The starting design was a nanobody (VHH) of 113 residues. Its target was an Hpt domain-containing protein from a Lachnospiraceae bacterium, and the sequence below may be one domain of it. Hpt domains pass phosphoryl groups along bacterial signalling pathways. Every structure and every outcome described here was computed, and none was measured.

Target sequence: MSDRLFRESDGIDEDTCLSMYDNSYDFYKLVLESFMNDMEKAVNGMKEHFAAEDAENYRIFVHGLKGVGGSAGATHLVEMATQSNALIKEGKWEEAAKFHEPIINELERLREIIPERIRSHTGQ

Starting nanobody sequence: DVQLVESGGGLVQPGGSLRLSCAASESDSLFGESAWYRQGPGEQRELVAVILSEGRRAYADSVKGRFTISRDNAKNMVYLLMSNLRPEDTAVYYCNRDPGGPWGQGTQVTVSS

Numbering runs sequentially along each chain as shown, not by an antibody scheme.

In the model, the nanobody sat across helices of the target. In CDR1, the binder's Phe31 lay against the target's Asp38, Ala42, Phe61, Gly64 and Val68, while Glu33 hydrogen-bonded to the target's Ser71. From CDR2, Val50 and Ala58 covered the target's Phe27, Leu52 rested on Ser34, and Ser53 hydrogen-bonded to Ser34 and Asp38. Framework Leu47 met the target's Tyr21 and Phe27. In CDR3, Asp98 formed a salt bridge with Lys66, and Pro99 touched Gly70. At the edges, the binder's Asp1 paired with Lys89, and its Asp61 lay near the target's Asp22, a like charge.

## Mutant 1: p.Glu54Asp

This CDR2 substitution was expected to reduce affinity, so the starting sequence remained the working design. Glu54 had only grazed the target's Ser34, and Asp54 kept no lasting contact at all. Aspartate carries the same charge on a shorter side chain, so lost reach is a plausible reason. The salt bridge between the binder's Asp98 and the target's Lys66 also disappeared.

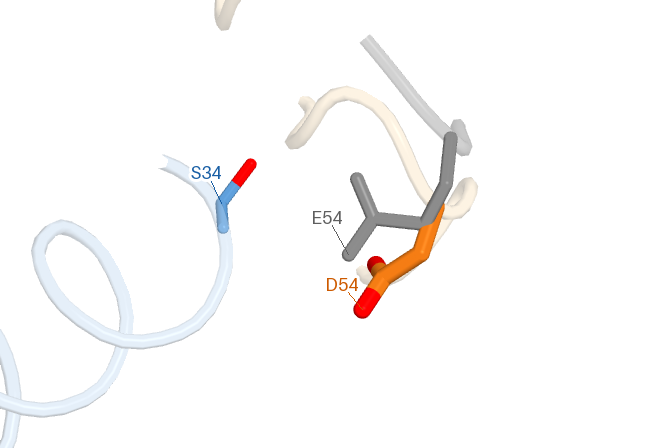
Close-up of p.Glu54Asp beside the target's Ser34, with the old side chain in gray, the new one in orange and the target in blue. Dashes in these pictures mark polar contacts in a single prediction; some don't hold up in repeat predictions, and the text doesn't count them.

## Mutant 2: p.Pro99Gly

With this CDR3 substitution the modelled interface improved, and p.Pro99Gly was carried forward into the working design. Pro99 had rested on the target's Gly70, whereas Gly99 made only slight contact with Met20 and Ser71. The larger changes were nearby: the binder's Tyr37 now packed on Met20 and hydrogen-bonded to its backbone, and the backbone of Leu47 hydrogen-bonded to Asp22. Losing proline's rigid ring may have let the loop settle differently. The gain came despite the loss of the Asp98–Lys66 salt bridge and of the hydrogen bond from Ser53 to Ser34.

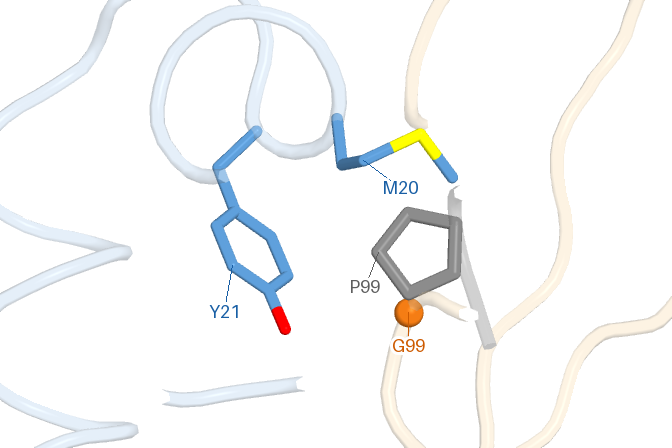
Close-up of p.Pro99Gly near the target's Met20 and Tyr21, with the old and new binders superposed.

## Mutant 3: p.Ala58His

Placing histidine at this CDR2 position was expected to reduce affinity greatly, and the substitution was dropped. Both Ala58 and His58 packed on the target's Phe27, so the direct contact survived. Around it, the binder's Phe31 lost Lys41, Tyr37 no longer packed on Met20, and the Leu47 backbone hydrogen bond to Asp22 was gone. Leu52 did gain contact with Phe27. The likeliest reason is size: histidine is much bulkier than alanine and may have pushed its surroundings out of place.

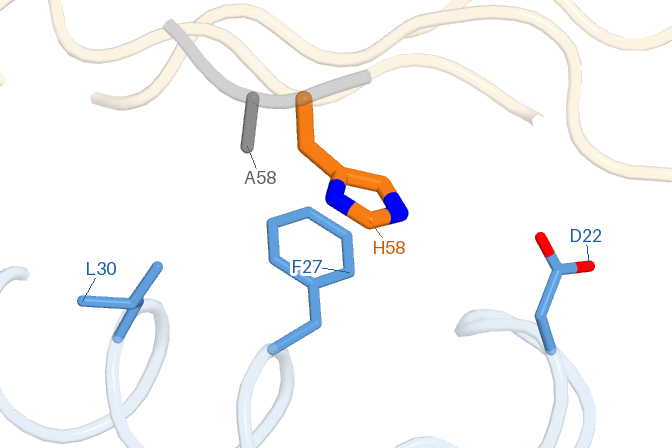
Close-up of p.Ala58His with the target's Asp22, Phe27 and Leu30.

## Mutant 4: p.Gly32Asp

The modelled interface deteriorated severely with this CDR1 substitution, and the working design stood. Gly32 had lain lightly against the target's Asp38 and Val68. The model could not place Asp32 dependably, so its new contacts cannot be read. A negative charge introduced beside the target's Asp38 would be expected to meet repulsion, which may account for the result.

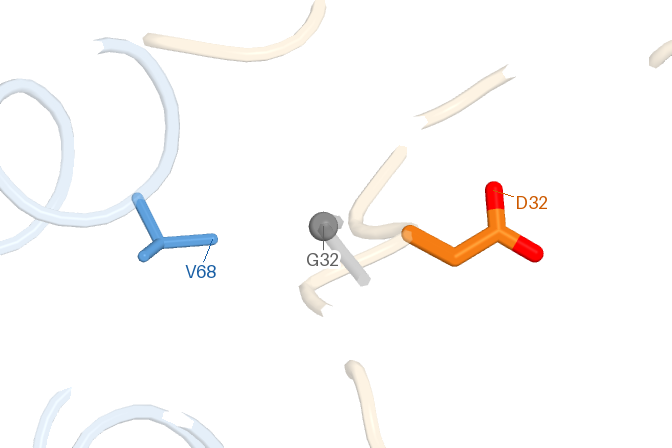
Close-up of p.Gly32Asp near the target's Val68, with the two binders superposed.

## Mutant 5: p.Ala58Val

Valine at position 58 was expected to reduce affinity, though less drastically than histidine had, and it was not kept. Val58 still packed on the target's Phe27. Elsewhere, the binder's Phe31 lost its contacts with Lys41 and Ala42, and the Leu47 backbone hydrogen bond to Asp22 vanished again. As valine is nonpolar, polarity cannot be the whole story here. Bulk beyond alanine's methyl group is the simpler inference.

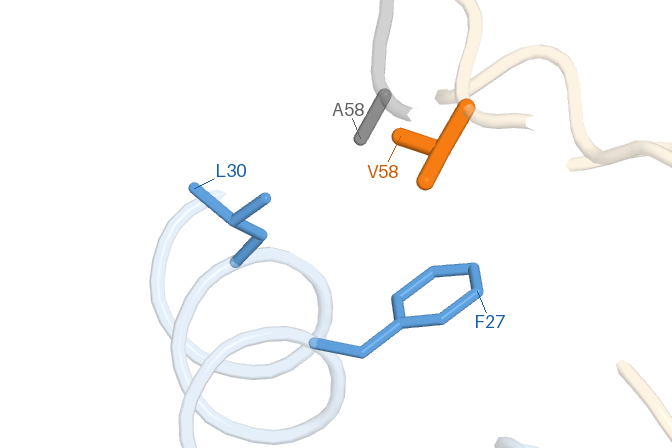
Close-up of p.Ala58Val with the target's Phe27 and Leu30.

## Mutant 6: p.Tyr59Val + p.Gly99Phe

This pair left predicted affinity about where it was, and neither substitution was adopted. At CDR2 position 59, tyrosine and valine alike made only passing contact with the target's Phe27. In CDR3, Phe99 packed on Tyr21, Val31 and Ser71, where Gly99 had made little contact. Against that, the binder's Glu54 lost its hydrogen bond to Ser34, and its Glu33 came close to the like-charged Asp38. These losses may have offset the new packing, but the pair does not show what each substitution did alone.

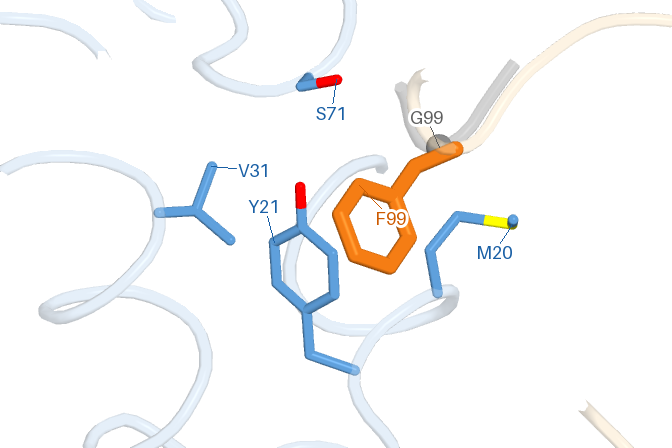
Close-up of p.Gly99Phe with the target's Met20, Tyr21, Val31 and Ser71.

## Mutant 7: p.Val50Ile

The modelled interface improved with this CDR2 substitution, and p.Val50Ile joined p.Pro99Gly in the working design. Valine and isoleucine both packed on the target's Phe27, and no other contact changed, so the contacts alone do not explain the gain. Isoleucine is slightly larger and equally nonpolar, and it may simply have covered more of the phenylalanine.

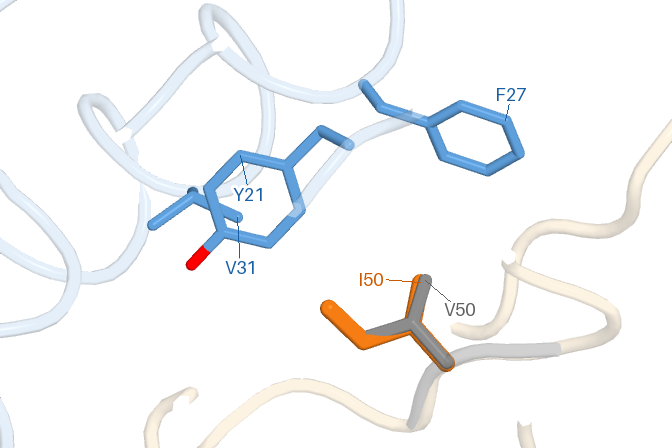
Close-up of p.Val50Ile with the target's Tyr21, Phe27 and Val31.

## Mutant 8: p.Ser29Thr + p.Leu52His

Together these substitutions were expected to reduce affinity greatly, and both were discarded. Ser29, in CDR1, had made slight contact with the target's His63 and Gly64. The binder's Leu52, in CDR2, had packed on the target's Leu30, Val31 and Ser34. Neither new side chain could be placed with confidence. Polar histidine is a poor replacement for leucine against Leu30 and Val31, which may have contributed, although the two effects cannot be separated.

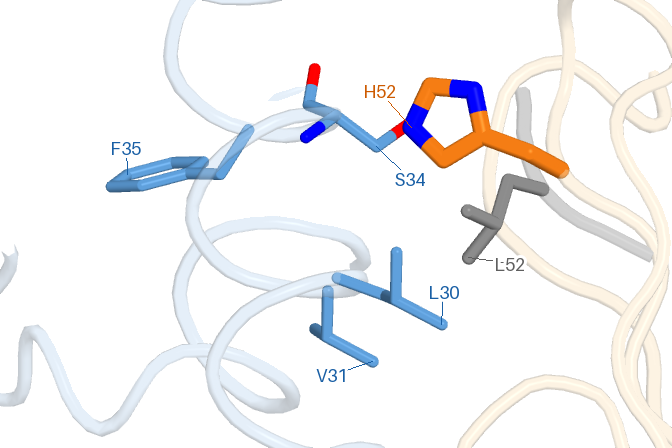
Close-up of p.Leu52His near the target's Leu30, Val31, Ser34 and Phe35, with the two binders superposed.

## Mutant 9: p.Leu30Ala + p.Leu52Ala

The modelled interface deteriorated severely, and the working design kept both leucines. The binder's Leu30, in CDR1, had packed on the target's Ile60 and Phe61, while its Leu52 had covered the target's Leu30, Val31 and Ser34. Neither alanine had a reliable position in the model. Alanine is nonpolar but much smaller than leucine, so lost contact area is a reasonable explanation for the pair, with no way to divide the blame.

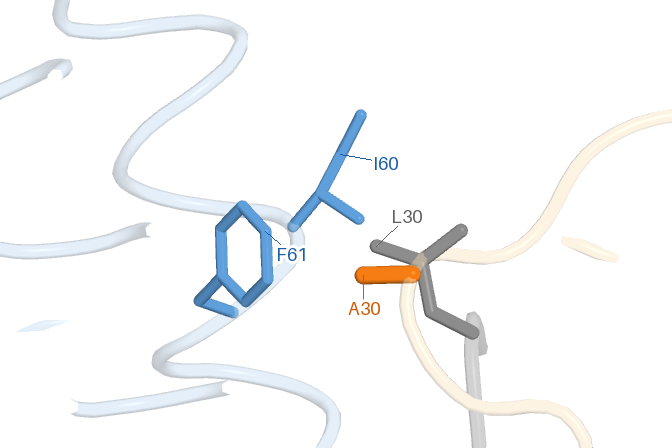
Close-up of p.Leu30Ala with the target's Ile60 and Phe61.

## Mutant 10: p.Phe31Thr + p.Asp98Glu

A large loss of affinity was expected from this pair, and neither substitution was retained. Phe31 had packed on the target's Asp38, Ala42, Phe61, Gly64 and Val68, but Thr31 merely grazed Asp38. In CDR3, Asp98 had touched Gly67 and Val68, while Glu98 kept only Gly67. The binder's Leu30 moved from Ile60 to Gly64, Leu65 and Val68, evidently without making up the difference. Threonine lacks phenylalanine's broad aromatic surface, which probably mattered, though the share owed to Glu98 is unknown.

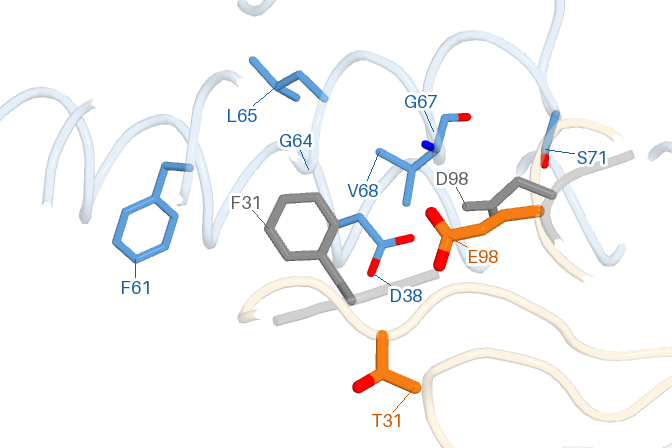
Close-up of p.Phe31Thr + p.Asp98Glu with the target's Asp38, Phe61, Gly64, Leu65, Gly67, Val68 and Ser71.

## Mutant 11: p.Ile50Tyr + p.Ser53Arg

These two CDR2 substitutions were expected to reduce affinity greatly, so the working design was unchanged. Ile50 had packed on the target's Phe27. Ser53 had hydrogen-bonded to Asp38 through its side chain and to Ser34 through its backbone. The model placed neither Tyr50 nor Arg53 reliably, so the contacts offer no direct explanation. Both newcomers are much larger than the residues they replaced, and crowding is possible.

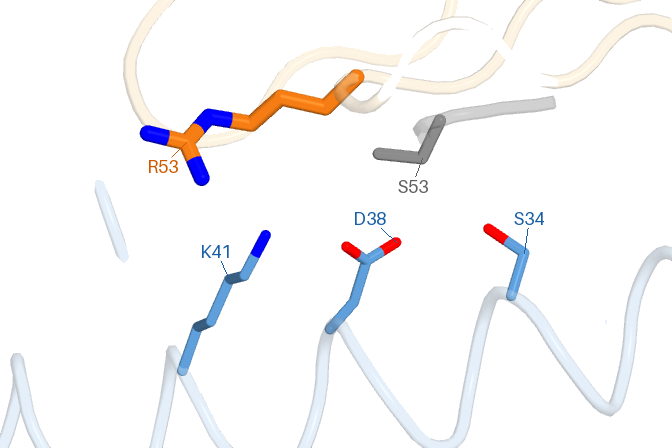
Close-up of p.Ser53Arg with the target's Ser34, Asp38 and Lys41.

## Mutant 12: p.Leu52Val + p.Tyr59Trp

Predicted affinity was essentially unchanged, and the pair was not carried forward. Val52 kept the target's Leu30 and Ser34 but gave up Val31, and Trp59, like Tyr59, made only light contact with Phe27. Elsewhere, the binder's Glu33 packed on Val31, Ser53 hydrogen-bonded to Ser34, and the backbone of Gly32 hydrogen-bonded to Asp38. Valine is smaller than leucine but still nonpolar, which may be why this exchange was tolerated.

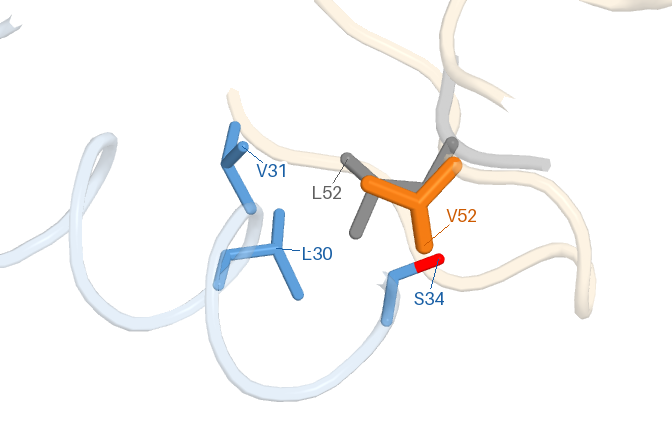
Close-up of p.Leu52Val with the target's Leu30, Val31 and Ser34.

## Mutant 13: p.Glu54Leu

The modelled interface deteriorated severely, and Glu54 stayed. In the working design, Glu54 both packed on the target's Ser34 and hydrogen-bonded to it. Leu54 packed on Asn37 instead. A leucine side chain cannot form hydrogen bonds, so the polar link to Ser34 was lost. The binder's Ser53 gained a hydrogen bond to the same serine, but this evidently did not compensate.

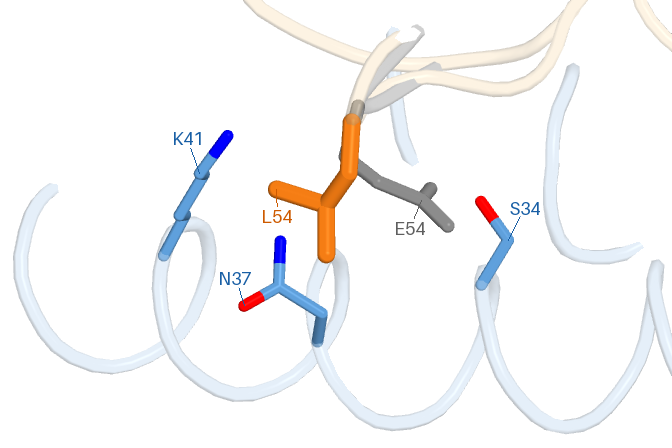
Close-up of p.Glu54Leu with the target's Ser34, Asn37 and Lys41.

## Mutant 14: p.Leu30Asn + p.Gly99Val

This combination was expected to reduce affinity greatly, and it was rejected. The binder's Leu30 had packed on the target's Ile60 and Phe61, and Asn30 held no steady contact. Val99, by contrast, packed on Met20, Tyr21, Gly70 and Ser71, where Gly99 had only brushed Met20. The binder's Trp103 also reached Met20, and Ser53 hydrogen-bonded to Ser34, while Asp98 lost Val68. Polar asparagine suits a nonpolar patch poorly, which may explain part of the loss, but valine's own effect remains unresolved.

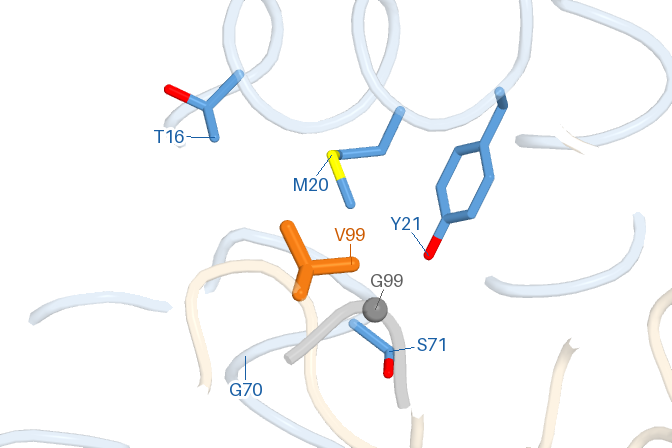
Close-up of p.Gly99Val with the target's Thr16, Met20, Tyr21, Gly70 and Ser71.

## Mutant 15: p.Ser29His

Histidine at this CDR1 position made no real difference to predicted affinity, and serine was kept. Ser29 had lain lightly against the target's His63 and Gly64, and His29 had no steady contact. So little was there to lose that a neutral result is unsurprising. The binder's Asp1 gained a salt bridge with Lys66, with no visible benefit overall.

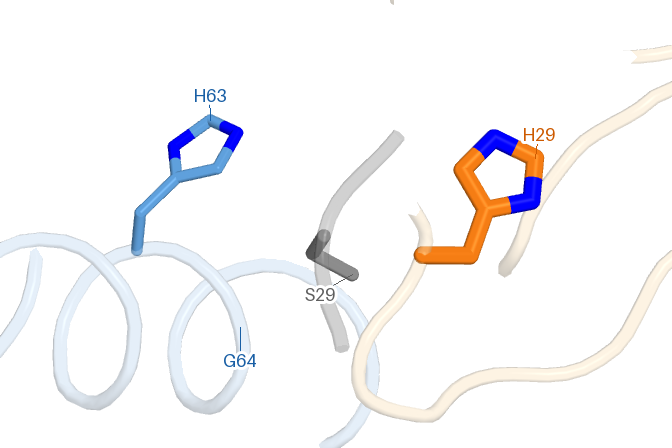
Close-up of p.Ser29His with the target's His63 and Gly64.

## Mutant 16: p.Glu33Asn + p.Asp98Asn

The pair was expected to enhance affinity, and both substitutions entered the working design alongside p.Pro99Gly and p.Val50Ile. In CDR1, Glu33 had hydrogen-bonded to the target's Tyr21 and Ser71, and Asn33 kept only the bond to Ser71. In CDR3, Asn98 packed on Gly67 and Val68 just as Asp98 had. The binder's Asp1 formed a salt bridge with Lys66. The two asparagines removed two negative charges, which may have eased repulsion from acidic target residues such as Asp38. Which of them mattered more is unknown.

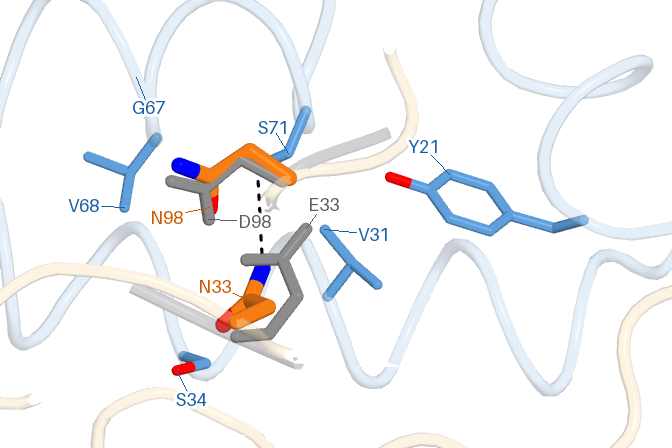
Close-up of p.Glu33Asn + p.Asp98Asn with the target's Tyr21, Val31, Ser34, Gly67, Val68 and Ser71.

## Mutant 17: p.Phe31Ser + p.Ser53Arg

The modelled interface deteriorated severely with this pair, and the working design was left as it was. Phe31 had packed on the target's Asp38, Phe61, Gly64 and Leu65, whereas Ser31 had no steady contact. Arg53 replaced Ser53's hydrogen bond to Asp38 with a salt bridge, but the one between Asp1 and Lys66 was lost. The new charge pairing apparently could not repay the missing aromatic surface, though Arg53 may have done harm of its own.

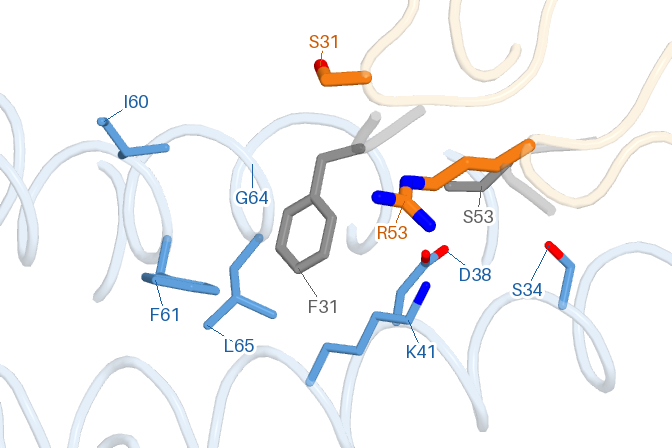
Close-up of p.Phe31Ser + p.Ser53Arg with the target's Ser34, Asp38, Lys41, Ile60, Phe61, Gly64 and Leu65.

## Mutant 18: p.Ser53Asp + p.Asn98Ala

Affinity was expected to fall greatly, and neither substitution was accepted. Asp53 formed a salt bridge with the target's Lys41 but sat close to Asp38, where Ser53 had made a hydrogen bond. Ala98 lost the packing on Gly67 and Val68, although its backbone hydrogen-bonded to Ser71. The binder's Asn33 lost its own bond to Ser71, and Glu54 no longer packed on Ser34. Repulsion between Asp53 and Asp38 is one likely cause, but Ala98 may share the blame.

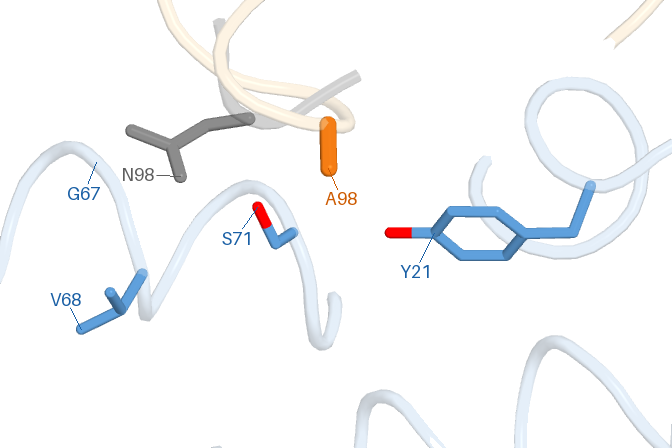
Close-up of p.Asn98Ala with the target's Tyr21, Gly67, Val68 and Ser71.

## The final design

The best design overall was the one reached with the sixteenth mutant. It carried p.Glu33Asn, p.Val50Ile, p.Asp98Asn and p.Pro99Gly, and it was predicted to bind far more strongly than the starting nanobody.

Final nanobody sequence: DVQLVESGGGLVQPGGSLRLSCAASESDSLFGNSAWYRQGPGEQRELVAIILSEGRRAYADSVKGRFTISRDNAKNMVYLLMSNLRPEDTAVYYCNRNGGGPWGQGTQVTVSS

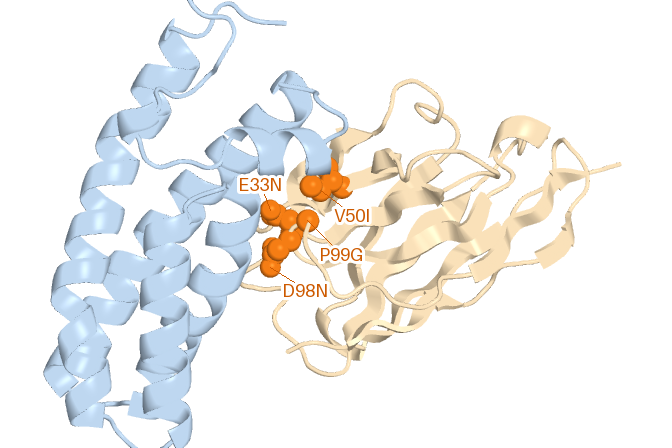
The whole final complex, with the target in pale blue, the binder in pale orange and the side chains that differ from the start as orange spheres.

## What this target wants from a binder

The predictions favored a nonpolar centre with a few well-placed polar contacts around it. At position 31, phenylalanine covered the target's Phe61 and Gly64, and both mutants that replaced it with a small polar residue fared far worse, though each carried a second substitution. Positions 30 and 52 appeared to need nonpolar side chains of some size. Leucine served at both, and valine was tolerated at 52 in a pair, while alanine and polar replacements appeared only in losing pairs.

Facing the target's Phe27, isoleucine was the best residue tried at position 50. Position 58 called for something small, since valine and histidine both lowered predicted affinity when tested alone.

Polar contacts depended on fit. Glutamate at position 54 suited the target's Ser34 better than the shorter aspartate or the nonpolar leucine. Serine at 53 made a hydrogen bond to Asp38, and arginine and aspartate there appeared only in pairs that did much worse. Near Asp38, added negative charge is best avoided, as p.Gly32Asp showed most directly. Asparagines at 33 and 98 were favored together, but their separate contributions are unknown.

At position 99, glycine was preferred to proline. Phenylalanine there was neutral in a pair, and the case against valine is unsettled. Positions 29 and 59 touched the target only lightly and seemed to offer little to gain. The framework contacts of Tyr37 with Met20, and of Leu47 with Tyr21, Asp22 and Phe27, were never varied directly, but they belong to the final interface and are worth preserving.